# Nanobody mutations at the interface with aminoacyl carrier protein 1

The target was aminoacyl carrier protein 1 from *Bradyrhizobium diazoefficiens*.

Target sequence: MQAFNTDVRNRIIKLVKGILEQNALAADVTPQAKLVDVGLTSMDMVNLMLGVEAEFDFTIPQSEITPENFQSVETLERMVMTQLQPATAA

Starting nanobody, numbered sequentially along the chain: QVQLQESGGGLVQAGGSLRLSCAASGSVSSILAMGWYRQAPGKEREFVAAINIEGVLYYRDSVKGRFTISRDNAKNTVYLQMNSLKPEDTAVYYCAAILGIDGEYYRYWGQGTQVTVSS

Here is the predicted structure of the unmutated complex.
Amino acid sequence: MQAFNTDVRNRIIKLVKGILEQNALAADVTPQAKLVDVGLTSMDMVNLMLGVEAEFDFTIPQSEITPENFQSVETLERMVMTQLQPATAA
Amino acid sequence: QVQLQESGGGLVQAGGSLRLSCAASGSVSSILAMGWYRQAPGKEREFVAAINIEGVLYYRDSVKGRFTISRDNAKNTVYLQMNSLKPEDTAVYYCAAILGIDGEYYRYWGQGTQVTVSS
């Protein structure tokens, strides 16, 4: 699980950094930092949602579109990992 | 609060083209992004393409270079031009709109339009 988890995390960090660059911001995005505190706006959250769906080729269920899941790279990573591994019992 | 009207689906030979349209009505001022998803029988619904209100485009890797999403702001309508179609593209294509309402995000779906690509 660690190798797959690391890949998902790095891809999410890349998405967040891309959004920040579009906003003319440069920040170190740690996995634990709250995304609102790093500088993402409400539109940026929509952009992040779409980026995640495009990057990982799935549809985020409406029930998973929550402030808790989109709080940080780490929380978003956990949600994505859950959605990509449907073969295991939850 | 938003209604999505899809059109343009059908049967086409592999290598052919189709253009899908989706017109939004209702609470259109709350729309932050519109896009297309697809679902083949026995598979989960998957992202295809989207365009946000700022004009930024998103595509799944397998359709990049073949599909183009565009928007007509005057008509609140998005289009998906699908070229070089493959049998693997066969699915029901759903239009979606993402709305921001009171700090929360909601995705609304159209009824879907069937795209069938024969070999």

All structures, and all judgments of whether a mutation strengthened, weakened or preserved binding, were computed rather than measured.

## CDR3 and the surface around target Met45 and Gln62

The first trial paired Ile98Phe with Tyr105Met in the binder's CDR3 loop. The modeled complex suggested that binding was about the same as for the template, the best design so far and here the starting nanobody. Phe98 still lay against target Met49 and Leu50 but left Val46. Met105 stayed on target Met45 and Val46 and reached Ile65, while giving up hydrogen bonds to Ser42 and Gln62. Gains and losses may have balanced, and neither mutation was kept.

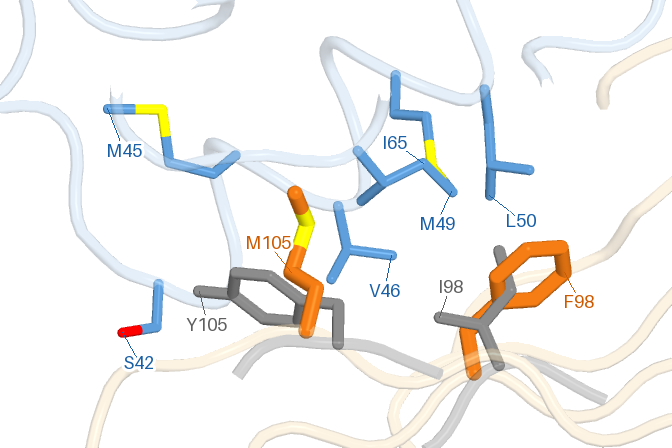
Ile98Phe and Tyr105Met, with old side chains in gray, new ones in orange, and target Ser42, Met45, Val46, Met49, Leu50 and Ile65 in blue. Dashes in these pictures mark polar contacts in a single prediction; the discussion ignores those that don't recur across predictions.

Tyr105Gln was predicted to be neutral for binding and was not adopted. Glutamine lost the tyrosine's packing and hydrogen bonds and only grazed target Gln62. Binder Ile101, however, settled onto target Met45 and Val46, so the loop may have compensated with another hydrophobic side chain.

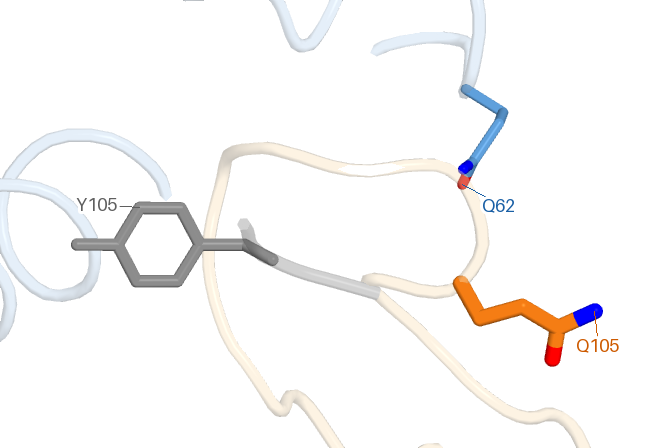
Tyr105Gln near target Gln62, with the old binder superimposed on the new pose.

Relative to the template, Arg107Lys made the nanobody a better predicted binder, and it was carried forward. Lysine preserved the salt bridge to target Glu53, the hydrogen bond to the backbone of Ile60 and the main-chain bond to Gln62. It also packed against target Ile65, while contact with target Met49 passed from binder Ile98 to Tyr105. The slimmer side chain may have fitted better while supplying the same charge.

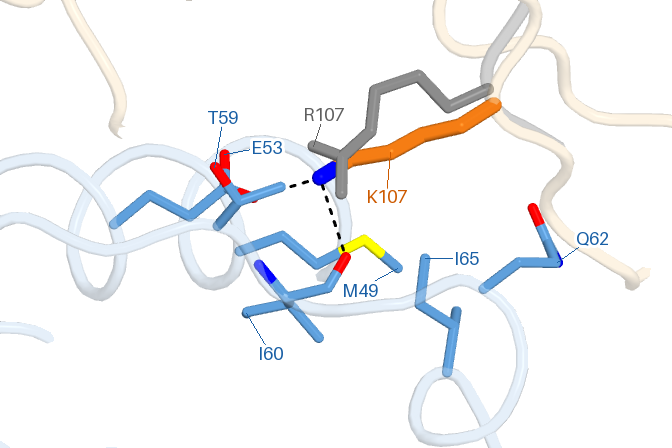
Arg107Lys among target Met49, Glu53, Thr59, Ile60, Gln62 and Ile65.

The Tyr105Met variant's computed binding paralleled that of the new template, so tyrosine stayed. Methionine lost the hydrogen bond to the backbone of target Ser42, but covered Met45, Val46, Met49 and Ile65 and extended to Phe70. On this hydrophobic patch, a flexible nonpolar chain appeared to serve as well as an aromatic ring.

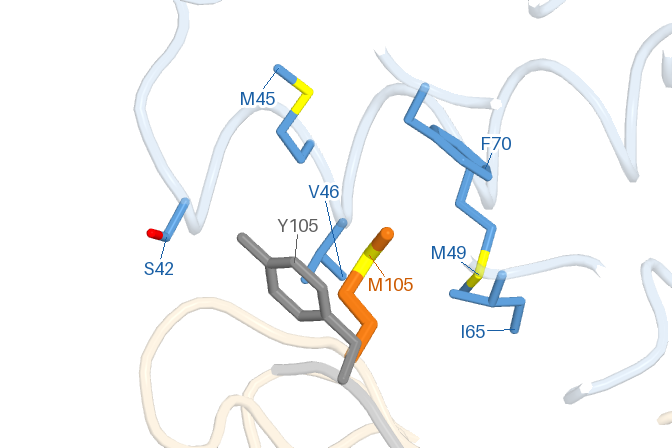
Tyr105Met beside target Ser42, Met45, Val46, Met49, Ile65 and Phe70.

## CDR2 and CDR3 around the helix bearing target Asn47

The modeled complex suggested that Asn52Thr, in CDR2, slightly tightened binding, and it joined the template. Threonine remained against target Met43 but lost the hydrogen bond to Asn47. That target residue gained hydrogen bonds from binder Glu54 and, through its backbone, from binder Tyr58. This rearrangement may explain the small gain, although binder Arg60 lost a salt bridge to target Asp57.

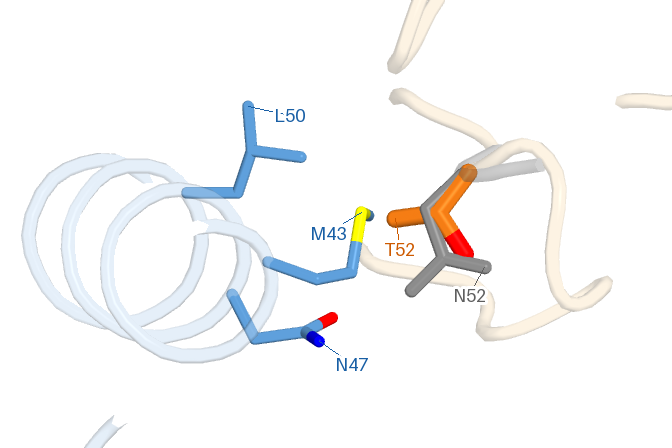
Asn52Thr with target Met43, Asn47 and Leu50.

Tyr58His together with Tyr105Trp was predicted to be favorable for binding, and both were kept. His58 retained a hydrogen bond to target Asn47 and packing on Asn47 and Leu50, without the tyrosine's reach to Gly51 and Ala54. Trp105 left target Ser42 and spread across Met45, Val46, Met49 and Ile65. Binder Val56 also met target Asn47, and the salt bridge from binder Arg60 returned. Because the mutations arrived together, neither could be credited alone.

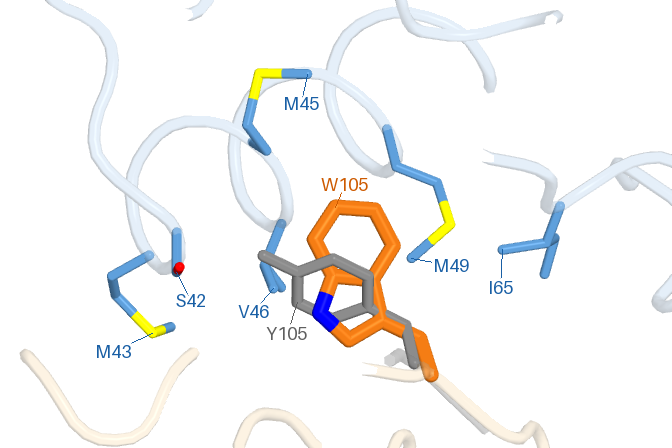
Tyr105Trp with target Ser42, Met43, Met45, Val46, Met49 and Ile65.

Relative to the template, Tyr106Leu gave an equivalent predicted binder and was set aside. Both side chains at this CDR3 position merely brushed target Gln62, so there was probably little to gain or lose.

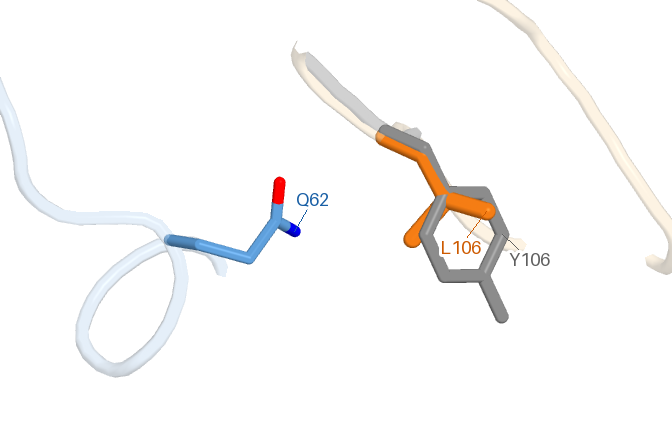
Tyr106Leu next to target Gln62.

The His58Asn variant's modeled binding underperformed the template, and histidine was retained. Asparagine still touched target Leu50 but neither packed against Asn47 nor hydrogen-bonded to it. Although also polar, it may have been too short to do the ring's work. Elsewhere, binder Trp105 gained target Phe70, and binder Lys107 lost target Ile65.

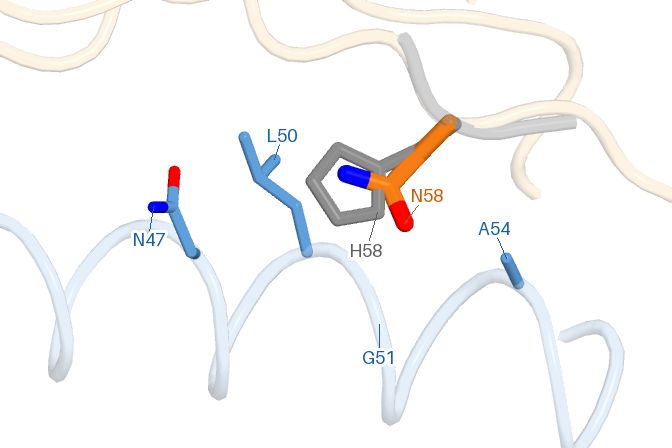
His58Asn with target Asn47, Leu50, Gly51 and Ala54.

## CDR1 and CDR3 opposite target Val46, Leu50 and Glu53

For Leu32Ile combined with Ala33Phe, both in CDR1, the modeled complex suggested much looser binding, and the pair was dropped. Ile32 added target Val46 to its contact with Met43. Phe33 pressed against target Val46, Met49 and Leu50, a surface that alanine had hardly reached. Yet binder Thr52 and Ile53 came away from target Met43, and binder Ile98 from target Leu50. The added bulk may have displaced neighboring loops, though neither mutation was tested separately.

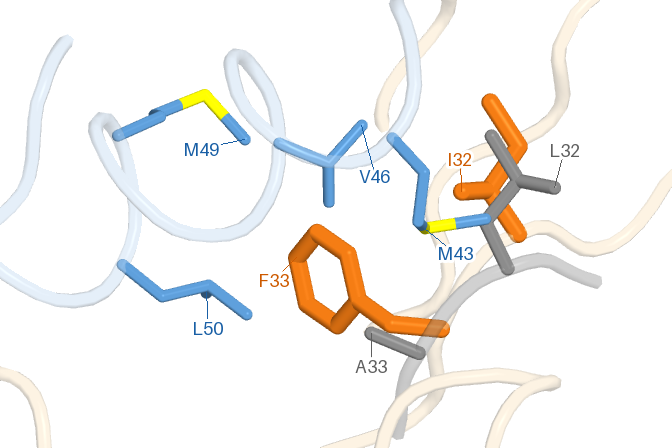
Leu32Ile and Ala33Phe facing target Met43, Val46, Met49 and Leu50.

Lys107Thr was predicted to be strongly unfavorable for binding and was rejected. Only the main-chain hydrogen bond to target Gln62 survived at this position. Short and uncharged, threonine lost the salt bridge to target Glu53, the bond to the Ile60 backbone and the packing on Ile65, which suggested that charge and reach mattered here.

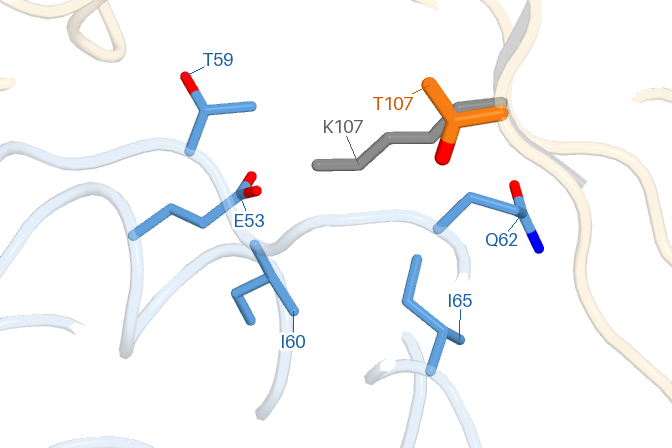
Lys107Thr among target Glu53, Thr59, Ile60, Gln62 and Ile65.

## CDR2 beside target Met43 and Asn47

Val56Asp with Tyr106His left the nanobody an equivalent binder in the prediction, and the template stood. Asp56 kept the valine's contact with target Asn47 and added a hydrogen bond, while His106 stayed at the fringe of target Gln62. Binder Leu32 lost target Met43. The new bond may only have offset that loss, or the cost of taking water away from a charged group.

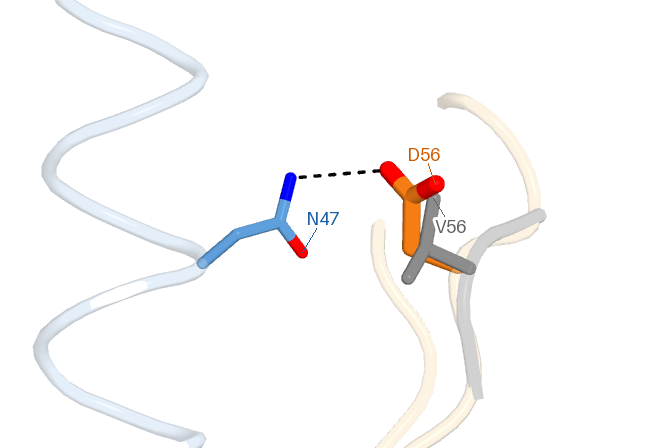
Val56Asp next to target Asn47.

The variant carrying Thr52Ala and His58Ala fell far below the template in computed binding and was discarded. Ala52 still touched target Met43, but Ala58 lost the hydrogen bond to target Asn47 and the packing there and on Leu50. Framework contacts shifted too, with binder Tyr37 and Arg45 losing their hold on target Thr59. Removing the histidine plausibly contributed, given the His58Asn result, but the share due to Thr52Ala remained unknown.

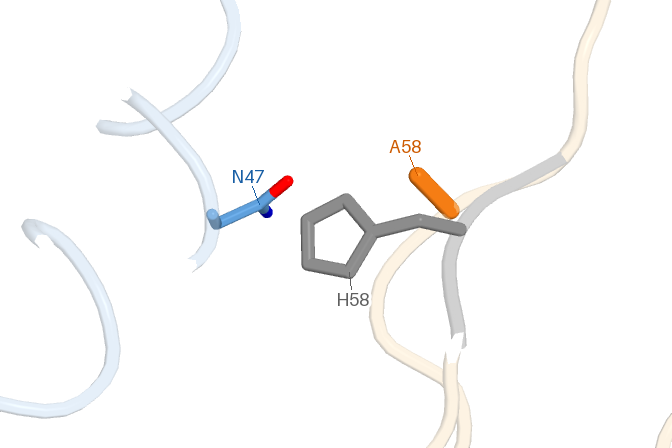
His58Ala near target Asn47, with the old binder superimposed on the new pose.

## CDR3 over target Met49 and Ile65

The modeled complex suggested that Lys107Trp greatly loosened binding, so lysine stayed. Tryptophan packed against target Met49, Gln62 and Ile65 but reproduced none of the lysine's polar interactions, and binder Trp105 also lost its main-chain bond to target Gln62. Hydrophobic bulk apparently could not replace a positive charge opposite target Glu53.

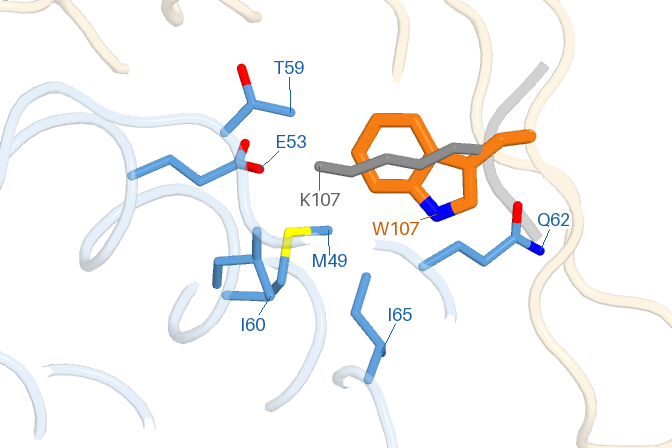
Lys107Trp among target Met49, Glu53, Thr59, Ile60, Gln62 and Ile65.

Trp105Ile was neutral for predicted binding and was not kept. Isoleucine held on to target Met45, Val46 and Ile65 and the main-chain bond to Gln62, while binder Lys107 took over the contact with target Met49. A large ring again seemed dispensable at this position.

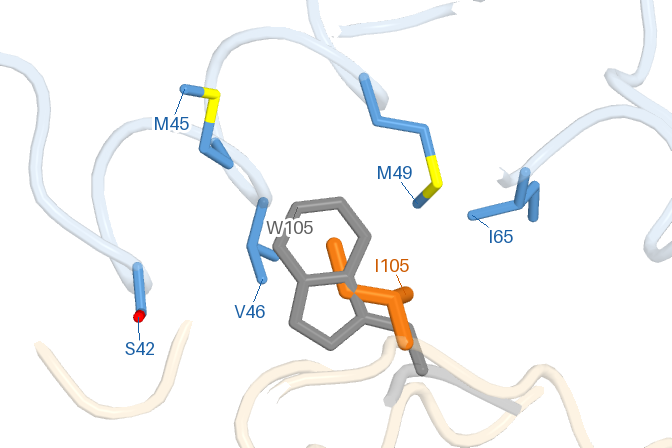
Trp105Ile with target Ser42, Met45, Val46, Met49 and Ile65.

## CDR1 and CDR2 around target Met43 and Val46

Relative to the template, Thr52Tyr produced an equivalent predicted binder, and threonine remained. Tyrosine hydrogen-bonded to the backbone of target Met43 and extended its packing to Val46 and Asn47. Meanwhile, binder Ile53 and Glu54 lost target Met43, and binder Val56 lost target Asn47. The ring seemed largely to take over its neighbors' contacts.

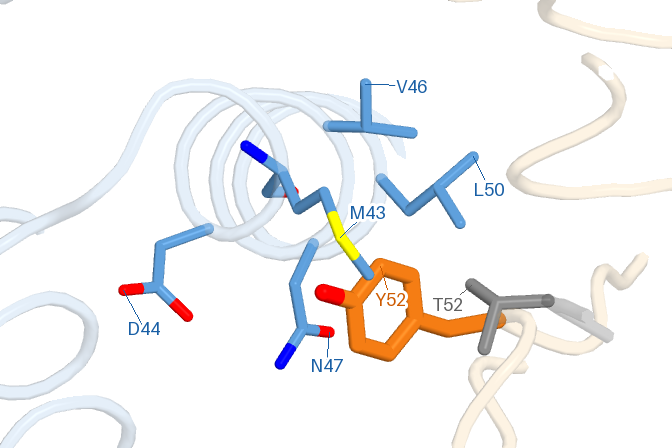
Thr52Tyr with target Met43, Asp44, Val46, Asn47 and Leu50.

The variant combining Ala33Ile and Glu54Ser underperformed the template by a wide margin in predicted binding and was not adopted. In the template, Ala33 had skimmed target Val46 and Leu50, and Glu54 had touched target Met43 and hydrogen-bonded to Asn47. The variant could not be placed reliably on the target, so no new contacts could explain the result. Crowding at position 33 and loss of the glutamate's interactions were both possible causes.

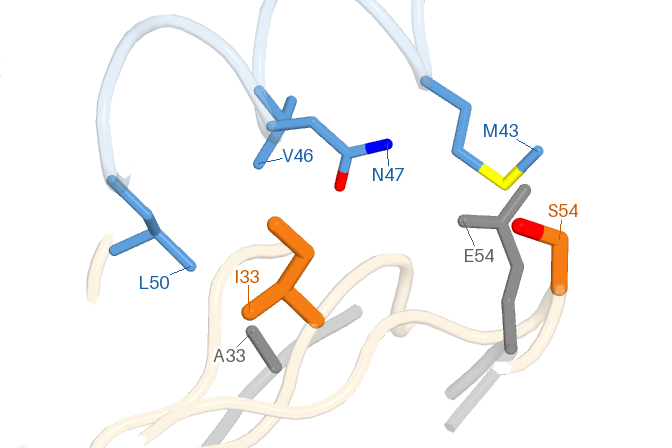
Ala33Ile and Glu54Ser with target Met43, Val46, Asn47 and Leu50.

## The interface as a whole

The best design carried Asn52Thr, Tyr58His, Tyr105Trp and Arg107Lys. It was predicted to bind far better than the starting nanobody, and its interface was modeled with confidence.

Final sequence: QVQLQESGGGLVQAGGSLRLSCAASGSVSSILAMGWYRQAPGKEREFVAAITIEGVLHYRDSVKGRFTISRDNAKNTVYLQMNSLKPEDTAVYYCAAILGIDGEWYKYWGQGTQVTVSS

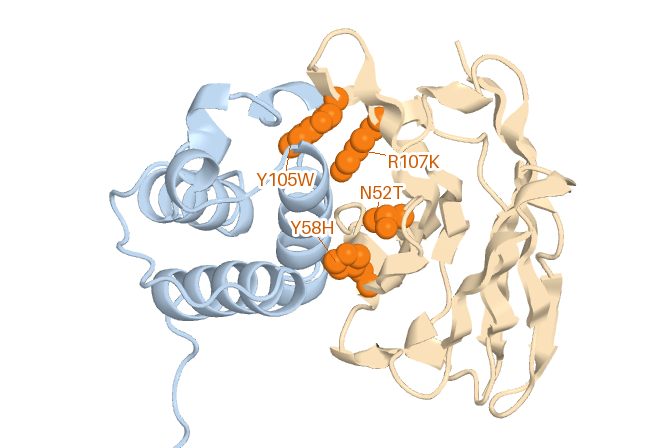
The whole final complex, with the target in pale blue, the binder in pale orange and the side chains that differ from the start as orange spheres.

The predictions most clearly favored a long, positively charged side chain at binder position 107, able to reach target Glu53 and the backbone of Ile60, with lysine ahead of arginine. At binder position 58 they favored a polar ring such as histidine, which hydrogen-bonded to target Asn47 while packing against Leu50. Threonine had a slight edge over asparagine at position 52, beside target Met43, and tyrosine did about as well as threonine.

Binder position 105 covered the target's hydrophobic patch around Met45, Val46 and Ile65 and accepted varied nonpolar side chains. Even glutamine was tolerated, with binder Ile101 covering part of the patch. Positions 56 and 106 showed no preference among the residues tried.

The final model also drew on unchanged residues. Binder Leu32, Ala50, Ile53 and Ile98 supplied nonpolar contacts across target Met43, Met49 and Leu50. In the framework, which was never mutated, binder Tyr37, Arg45, Phe47, Arg60 and Trp109 met the target stretch from Glu53 to Thr59.

The predictions argued against uncharged replacements at binder position 107 and short side chains at 58. They also supported keeping position 33 small, though more tentatively, because both larger residues tried there came with a second mutation.